Scientist: A tryptophan sits among the basic side chains of this site on cytochrome c oxidase assembly factor 6 from Chlorella. What does a binder need to fit around it?

The target sequence, possibly one domain of the protein, is: MAPGTSSVDTSVLKKAREQCWQARDAFYACVEAAGVTYTVDAPIPAQCSATRAAYTSACKASWVKHFDLLQDKRLRYLQTLRANIAKQTQTGTGSQQGKAAA

The starting design, an 80-residue minibinder, is: NNNSNIIKIIILIILLIIQKFLEQRFMELEDLKEELEEEKAKSGSSAIRRAIAAVERAINVVKSAQQVVTELEQRVLSLQ

Backbone model:
């Protein structure tokens, strides 16, 4: 219980939101470094369990749900983009993809 | 070309700024909704229920805008 519940202080709320963003970004960076595509349906990488816990502790549950959905949308689009680039390389678009074939 | 890449970077920065602004509004509205839900538990008045419904509609508008901005970011990244 927080018995000293004074009126809302804008700077305290702003700091809380910034702490949430920092923890969120640390978790997403961990997942990216692990080389796993994060989706809302996929299990959390084991090496990222600590950053996930920090993220869900610093952020309200509704914020986590929304941020994860936006990140999932972002990553699914990047996967589609990478697949389209690979197809262009296979059709000989004239890029320097000879390195990849080697 | 270089001009096309510079324009793409500028647009991405603008979209990032807009996304951060929307994110702040989303989090503020969720905080407000939570405060109203606590007041609803105490009194349950129809005015509080109407206020919660209005805030929920605002949250949905902000969420939809964030999804559009996310899609625009990705479309710009796909431009060559």
């Amino acid at each position: 219980m927080a018995p000293g519940t004074s009126s809302v202080d804008t700077s305290v709320l702003k700091k809380a939101r910034e702490q949430c963003w920092q923890a969120r970004d640390a978790f997403y960076a961990c997942v990216e470094a692990a080389g796993v595509t994060y989706t809302v349906d996929a299990p959390i990488p084991a090496q990222c369990s600590a950053t996930r816990a920090a993220y869900t502790s610093a952020c309200k549950a509704s914020w986590v749900k929304h941020f994860d959905l936006l990140q999932d949308k972002r990553l699914r689009y990047l996967q589609t983009l990478r697949a389209n680039i690979a197809k262009q390389t296979q059709t000989g678009t004239g890029s320097q993809q000879g390195k990849a074939a080697a | 070309n270089n001009n096309s890449n510079i324009i793409k970077i500028i647009i991405l920065i603008i979209l990032l700024i807009i996304q951060k602004f929307l994110e702040q509004r989303f989090m503020e509205l969720e905080d407000l909704k939570e405060e109203l839900e606590e007041e609803k538990a105490k009194s349950g008045s129809s005015a509080i229920r109407r206020a919660i419904a209005a805030v929920e509609r605002a949250i949905n508008v902000v969420k939809s805008a964030q999804q559009v901005v996310t899609e625009l970011e990705q479309r710009v990244l796909s431009l060559q």

Colleague: Every structure here, and every gain, loss or lack of change, is computed rather than measured. That tryptophan is the target's W63. The binder's first helix lays F26, M27 and E30 against it, while nearby acidic residues pair with target R17, R24 and K60. The second helix runs along target H66, L70, K73, R74 and Y77. This is our initial working design.

Scientist: What does R75M do on the binder's second helix?

Colleague: The calculation is indifferent to it. The arginine has no stable target contact, and methionine only grazes target Y77. Binder E71 gains a salt bridge to target K73, without evident benefit. Only favored edits are carried forward, so the working design stands.

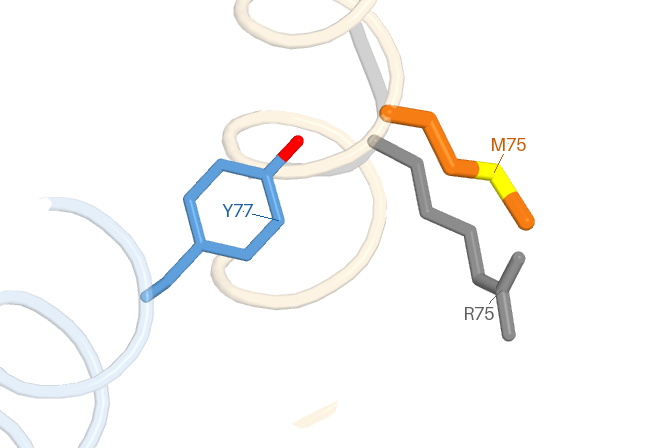
R75M beside target Y77, with the old side chain gray, the new one orange and target residues blue. Here and below, any dashes link polar atoms that lie close in one sampled model; the text counts only contacts that most of the models share.

Scientist: What about Q19M and D31R on the first helix, with E73M on the second?

Colleague: That trial is strongly disfavored, and no reliable pose emerges. Binder Q19 only brushes target R74, but D31 and E73 form salt bridges with target K60 and R74, respectively. Removing both acids and putting arginine near a lysine plausibly hurts, though no single edit can be blamed.

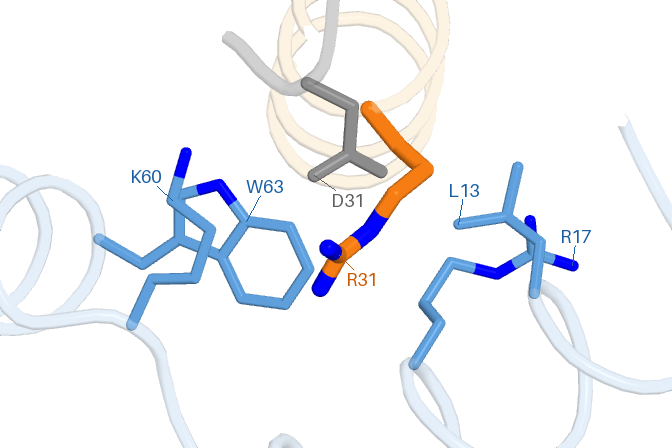
D31R with target L13, R17, K60 and W63.

Scientist: And M27V alone, on the first helix?

Colleague: The calculation strongly disfavors it. Methionine nestles among target R17, C20, W21, W63 and F67, whereas the valine variant cannot be placed with confidence. A short, branched side chain probably cannot fill the space that flexible methionine reaches.

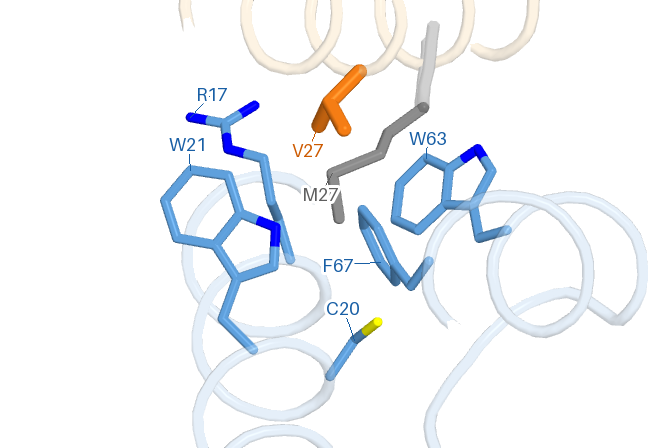
M27V among target R17, C20, W21, W63 and F67.

Scientist: How does E71M fare on the second helix?

Colleague: It comes out about even and is not kept. Glutamate skims target K73, while methionine rests against target Y77. That new hydrophobic contact seems to add little.

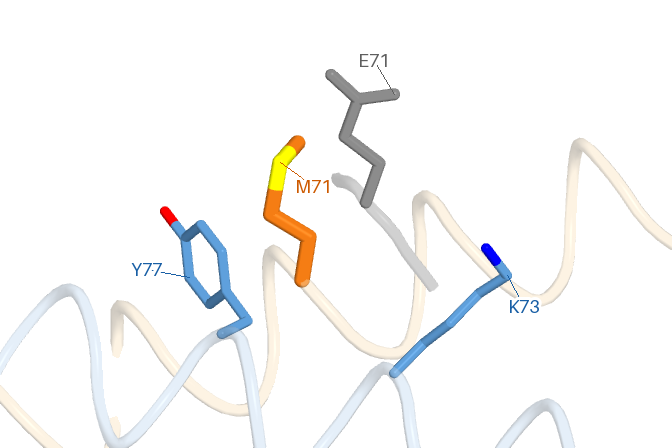
E71M with target K73 and Y77.

Scientist: What happens with E34F, on the first helix?

Colleague: It is disfavored. Glutamate forms a salt bridge with target K60, and with phenylalanine the pose becomes uncertain. The likely cost is leaving that loop lysine without one of its acidic partners.

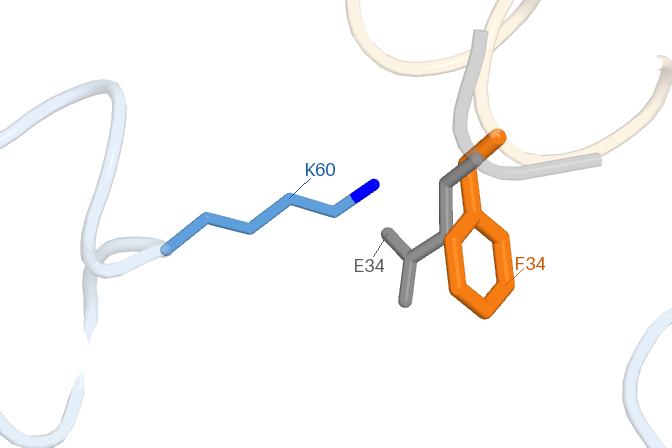
E34F beside target K60.

Scientist: Suppose M27Q, K63T and R75V come together, across both helices.

Colleague: The set is strongly disfavored and has no dependable pose. It replaces the methionine lodged beside target W63 and the lysine lying against target H66, plus an arginine with no steady partner. Polar glutamine may suit the aromatic patch poorly, but this trial does not isolate it.

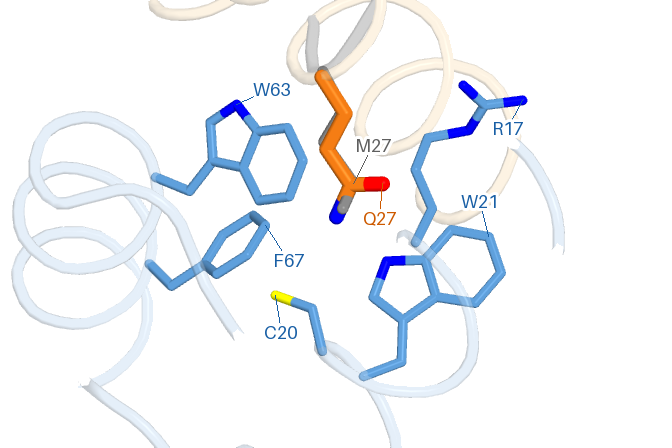
M27Q laid onto the earlier design's pose, with target R17, C20, W21, W63 and F67.

Scientist: What about reversing a charge on the second helix with K63E?

Colleague: The calculation disfavors that. Lysine lies against target H66, and the glutamate variant has no clear placement. Either the shorter hydrocarbon stretch or the negative charge could be responsible.

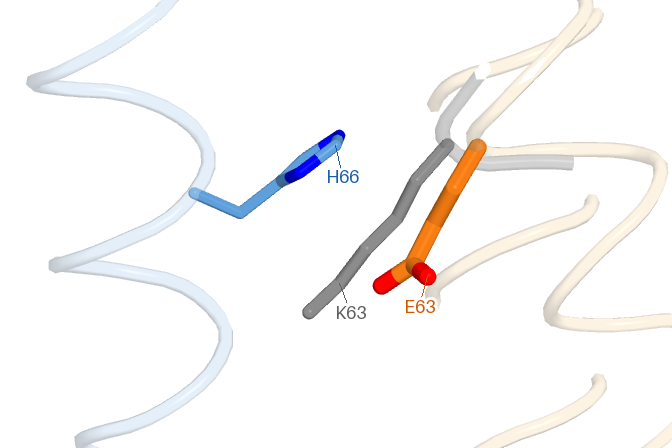
K63E beside target H66.

Scientist: And E30Q, on the first helix?

Colleague: It is strongly disfavored. Glutamate hydrogen-bonds to target S62 and leans on target W63, while glutamine yields no trustworthy pose. The two are nearly the same size, which suggests that the charged carboxylate matters, perhaps as a stronger hydrogen-bond acceptor.

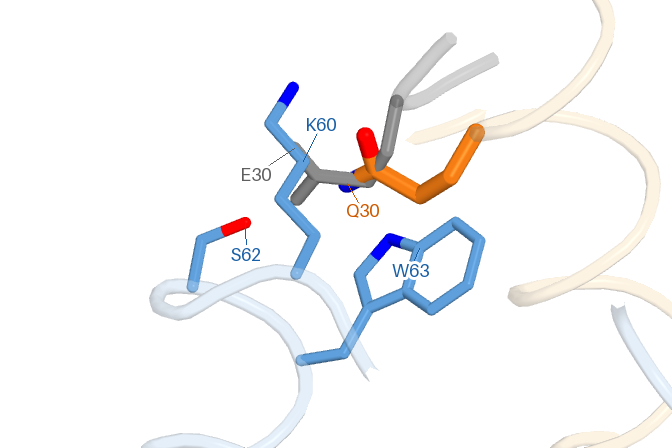
E30Q with target K60, S62 and W63.

Scientist: What does T70S do on the second helix?

Colleague: This edit is disfavored. Threonine sits against target K73 and R74, whereas serine makes only glancing contact with target L70 and R74. Losing the methyl group probably loosens the packing.

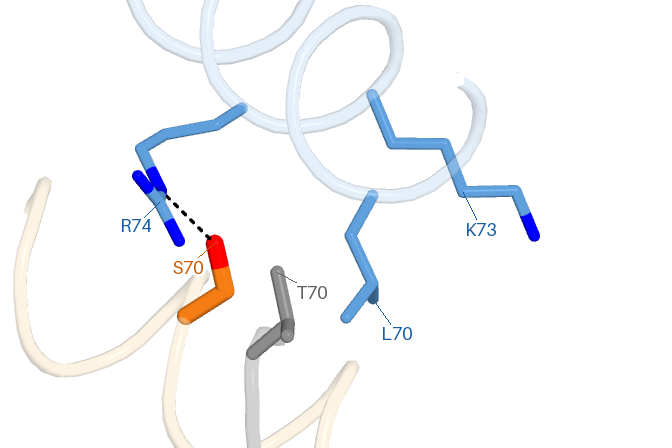
T70S with target L70, K73 and R74.

Scientist: Back on the first helix, how does E30A fare?

Colleague: The calculation strongly disfavors it and leaves the pose unresolved. Alanine's side chain cannot hydrogen-bond to target S62 and offers target W63 little surface. As with glutamine, the missing carboxylate is a likely cause.

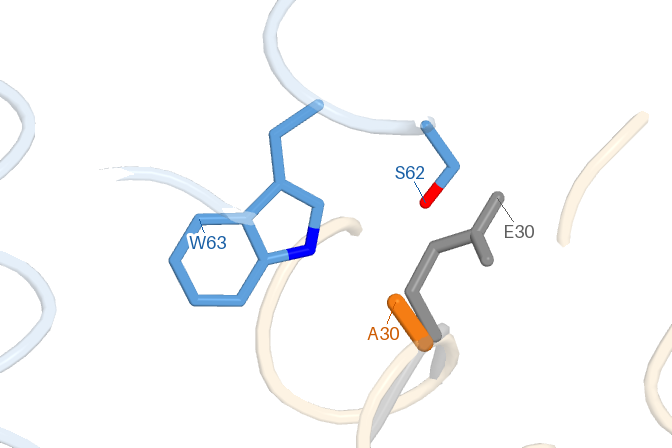
E30A laid onto the earlier design's pose, with target S62 and W63.

Scientist: And E34D, one turn along?

Colleague: That is favored, and it enters the working design. Aspartate keeps the salt bridge that glutamate makes with target K60. Elsewhere, binder K20 comes close to the like-charged target R24, so the contacts do not explain the gain. Possibly the shorter acid holds the same pairing with less flexibility to lose.

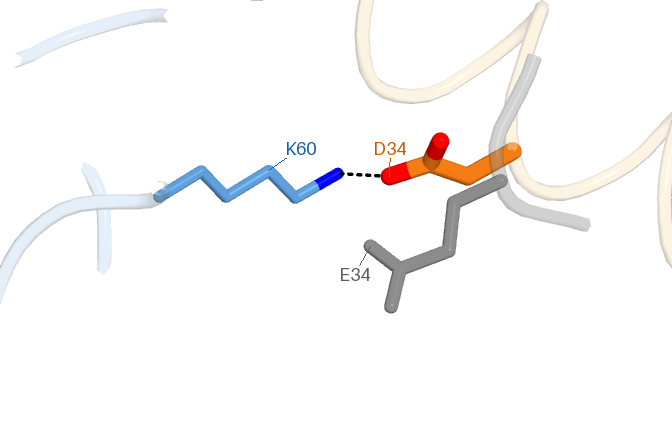
E34D beside target K60.

Scientist: From there, what about E28F on the first helix, with K63R and E71D on the second?

Colleague: Together they are strongly disfavored, with no convincing pose. In the working design, E28 and E71 only brush target R17 and K73, respectively, while K63 rests on target H66. Arginine's broader tip might fit badly there, but the effects cannot be separated.

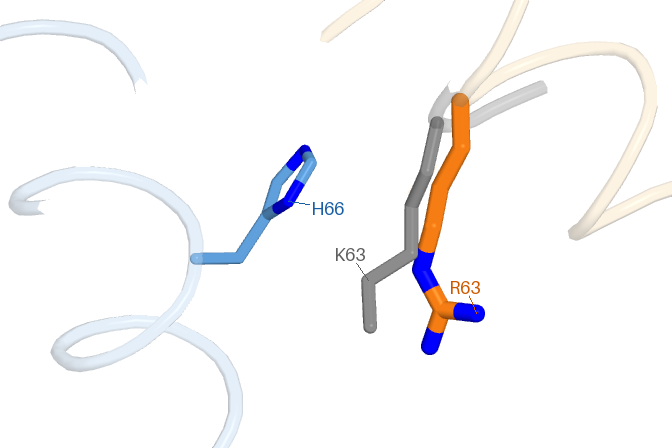
K63R beside target H66.

Scientist: What does Q74E do, near the end of the second helix?

Colleague: The calculation disfavors it. Glutamine lies against target R74 and Y77, while glutamate holds no lasting contact. One might expect a salt bridge to the arginine, but none appears. The neutral amide may sit more comfortably by the tyrosine ring.

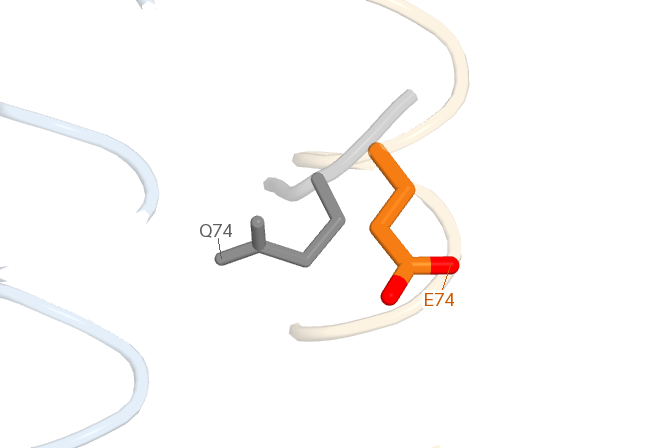
Q74E, with the old binder laid onto the new pose and no target residue close enough to draw.

Scientist: How about F26Q and D31Y on the first helix, plus E71M?

Colleague: The combination is strongly disfavored, and its placement is uncertain. Binder F26 normally meets target W63, H66 and F67, while D31 bridges target R17 and K60 and touches W63. Since E71M alone is neutral in the starting design, suspicion falls on the lost ring, the lost acid or both.

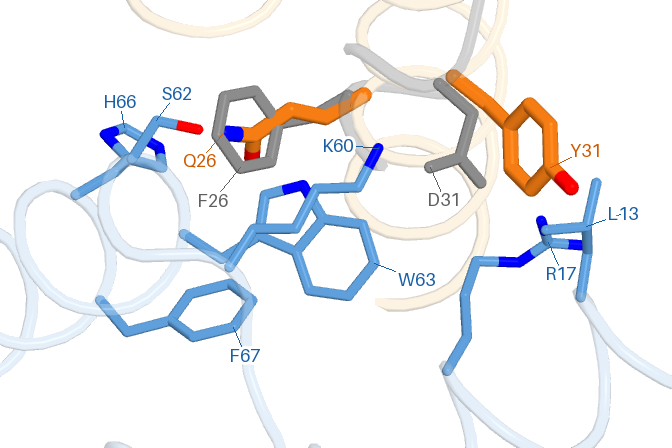
D31Y and F26Q laid onto the earlier design's pose, with target L13, R17, K60, S62, W63, H66 and F67.

Scientist: What about an aromatic residue on the first helix, through E30F?

Colleague: It is strongly disfavored. Glutamate's contacts with target S62 and W63 give way to an unreliable pose. An amide, a methyl group and a ring all fare badly here, which points to the carboxylate more than to size.

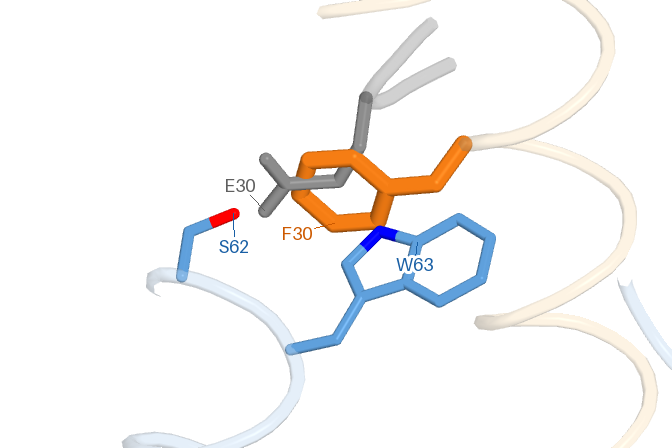
E30F with target S62 and W63.

Scientist: And Q67N, on the second helix?

Colleague: It is neither favored nor disfavored, so glutamine stays. Glutamine rests on target L70, while the shorter asparagine just grazes target L70 and K73. That packing appears to contribute little.

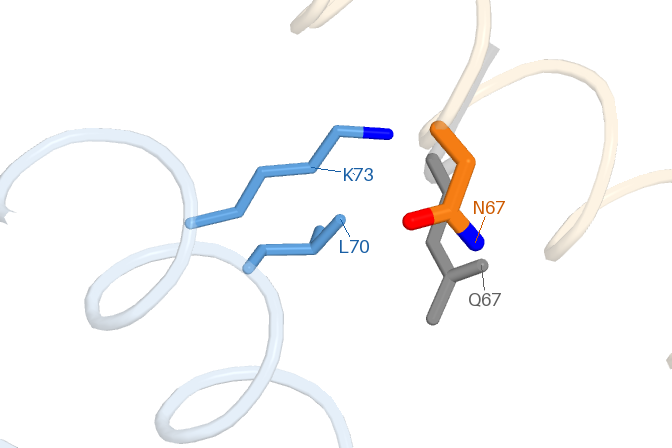
Q67N with target L70 and K73.

Scientist: What happens with D34T, K63I and Q67P, spanning both helices?

Colleague: The calculation strongly disfavors them and settles on no firm pose. The original residues meet target K60, H66 and L70, respectively. Threonine cannot form the salt bridge, isoleucine lacks lysine's reach, and proline tends to break helices. Any of these could contribute.

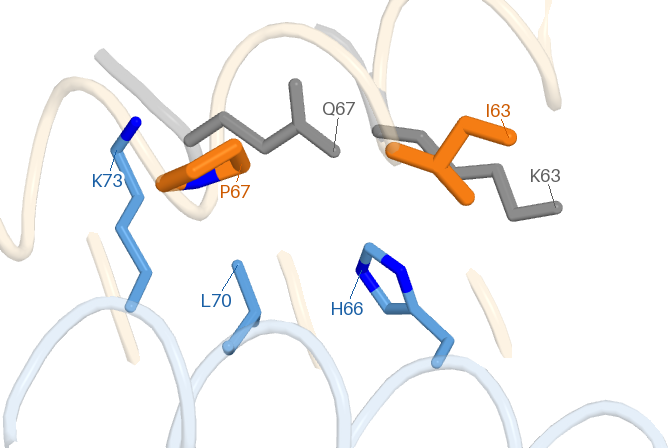
Q67P and K63I laid onto the earlier design's pose, with target H66, L70 and K73.

Scientist: And K63H, E71Y and Q74N, all on the second helix?

Colleague: That trial is strongly disfavored. Histidine keeps lysine's contact with target H66, adds a hydrogen bond to it and reaches target L70. Tyrosine trades a faint touch on target K73 for packing against Y77. Asparagine, replacing glutamine against target R74 and Y77, bonds to that arginine's backbone and meets target Y77 and L78. Binder S78 also reaches target L81. These richer contacts do not explain the outcome.

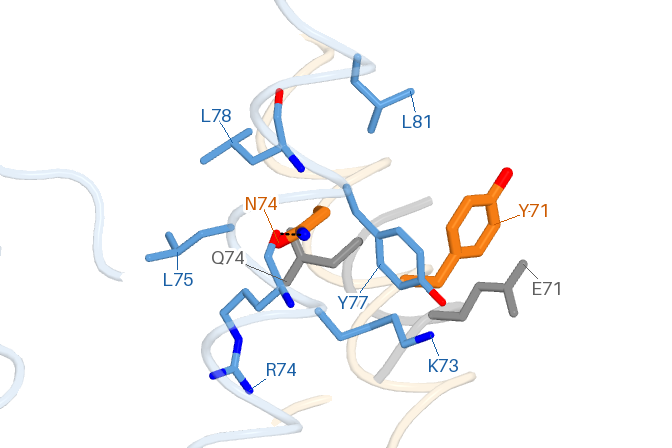
Q74N and E71Y with target K73, R74, L75, Y77, L78 and L81.

Scientist: What about K20R and D31E on the first helix, with T70Q on the second?

Colleague: The calculation strongly favors them, and all three join the working design. Binder K20 sits near the like-charged target R24, whereas R20 has no persistent target contact. E31 keeps aspartate's salt bridge to target R17 and loses the one to K60, but lies against target L13, R17, K60 and W63. Q70 exchanges threonine's packing against target K73 and R74 for a hydrogen bond to the backbone of target L70.

Elsewhere, binder E30 gains packing against target S62, and binder Q74 loses contact with target R74. Less repulsion and longer reach may both help, but no edit earns the credit alone.

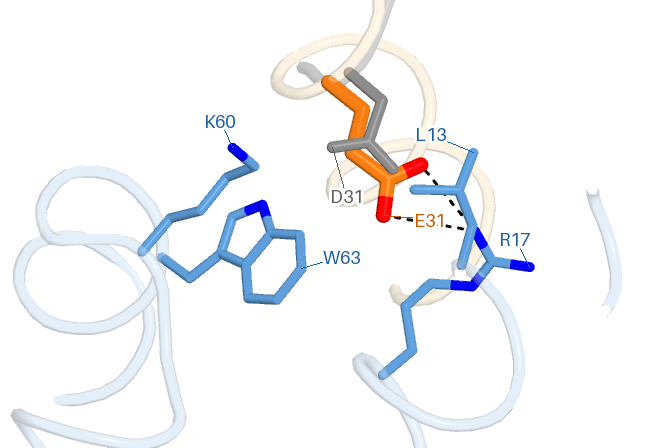
D31E with target L13, R17, K60 and W63.

Scientist: Which design is best overall?

Colleague: The one carrying K20R, D31E, E34D and T70Q. It is strongly favored over the start, and its predicted interface is confident.

Its sequence is: NNNSNIIKIIILIILLIIQRFLEQRFMELEELKDELEEEKAKSGSSAIRRAIAAVERAINVVKSAQQVVQELEQRVLSLQ

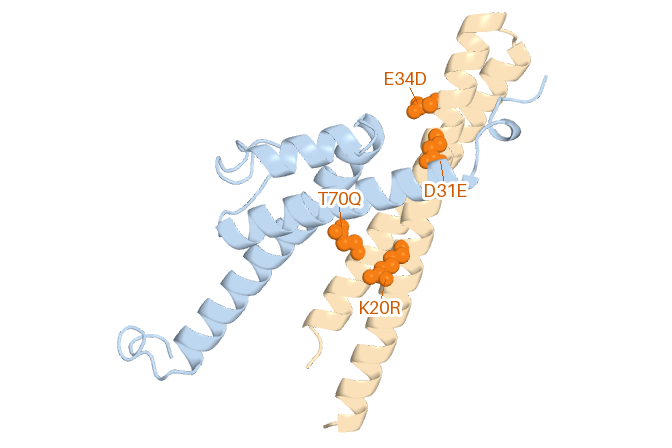
The whole final complex, with the target pale blue, the binder pale orange and side chains that differ from the start as orange spheres.

Scientist: So what does this target want from a binder?

Colleague: The predictions favor a hydrophobic center edged with acids. On the first helix, that means flexible M27 against the target's aromatic patch, alongside F26, whose role is never isolated. It also means a carboxylate at binder position 30 for target S62, and acids at 23, 28, 31 and 34 facing target R24, R17 and K60, with aspartate preferred at 34.

On the second helix, they favor keeping lysine at 63 against target H66 and glutamine at 74 against target Y77. Binder Q66 and Q70 supply modelled hydrogen bonds, while positions 67, 71 and 75 tolerate the single edits tried.

They disfavor valine at binder position 27, losing the acid at 30 or 34, glutamate at 63 or 74, and serine at 70. Extra contacts around target Y77 are not, by themselves, a reason to expect tighter binding.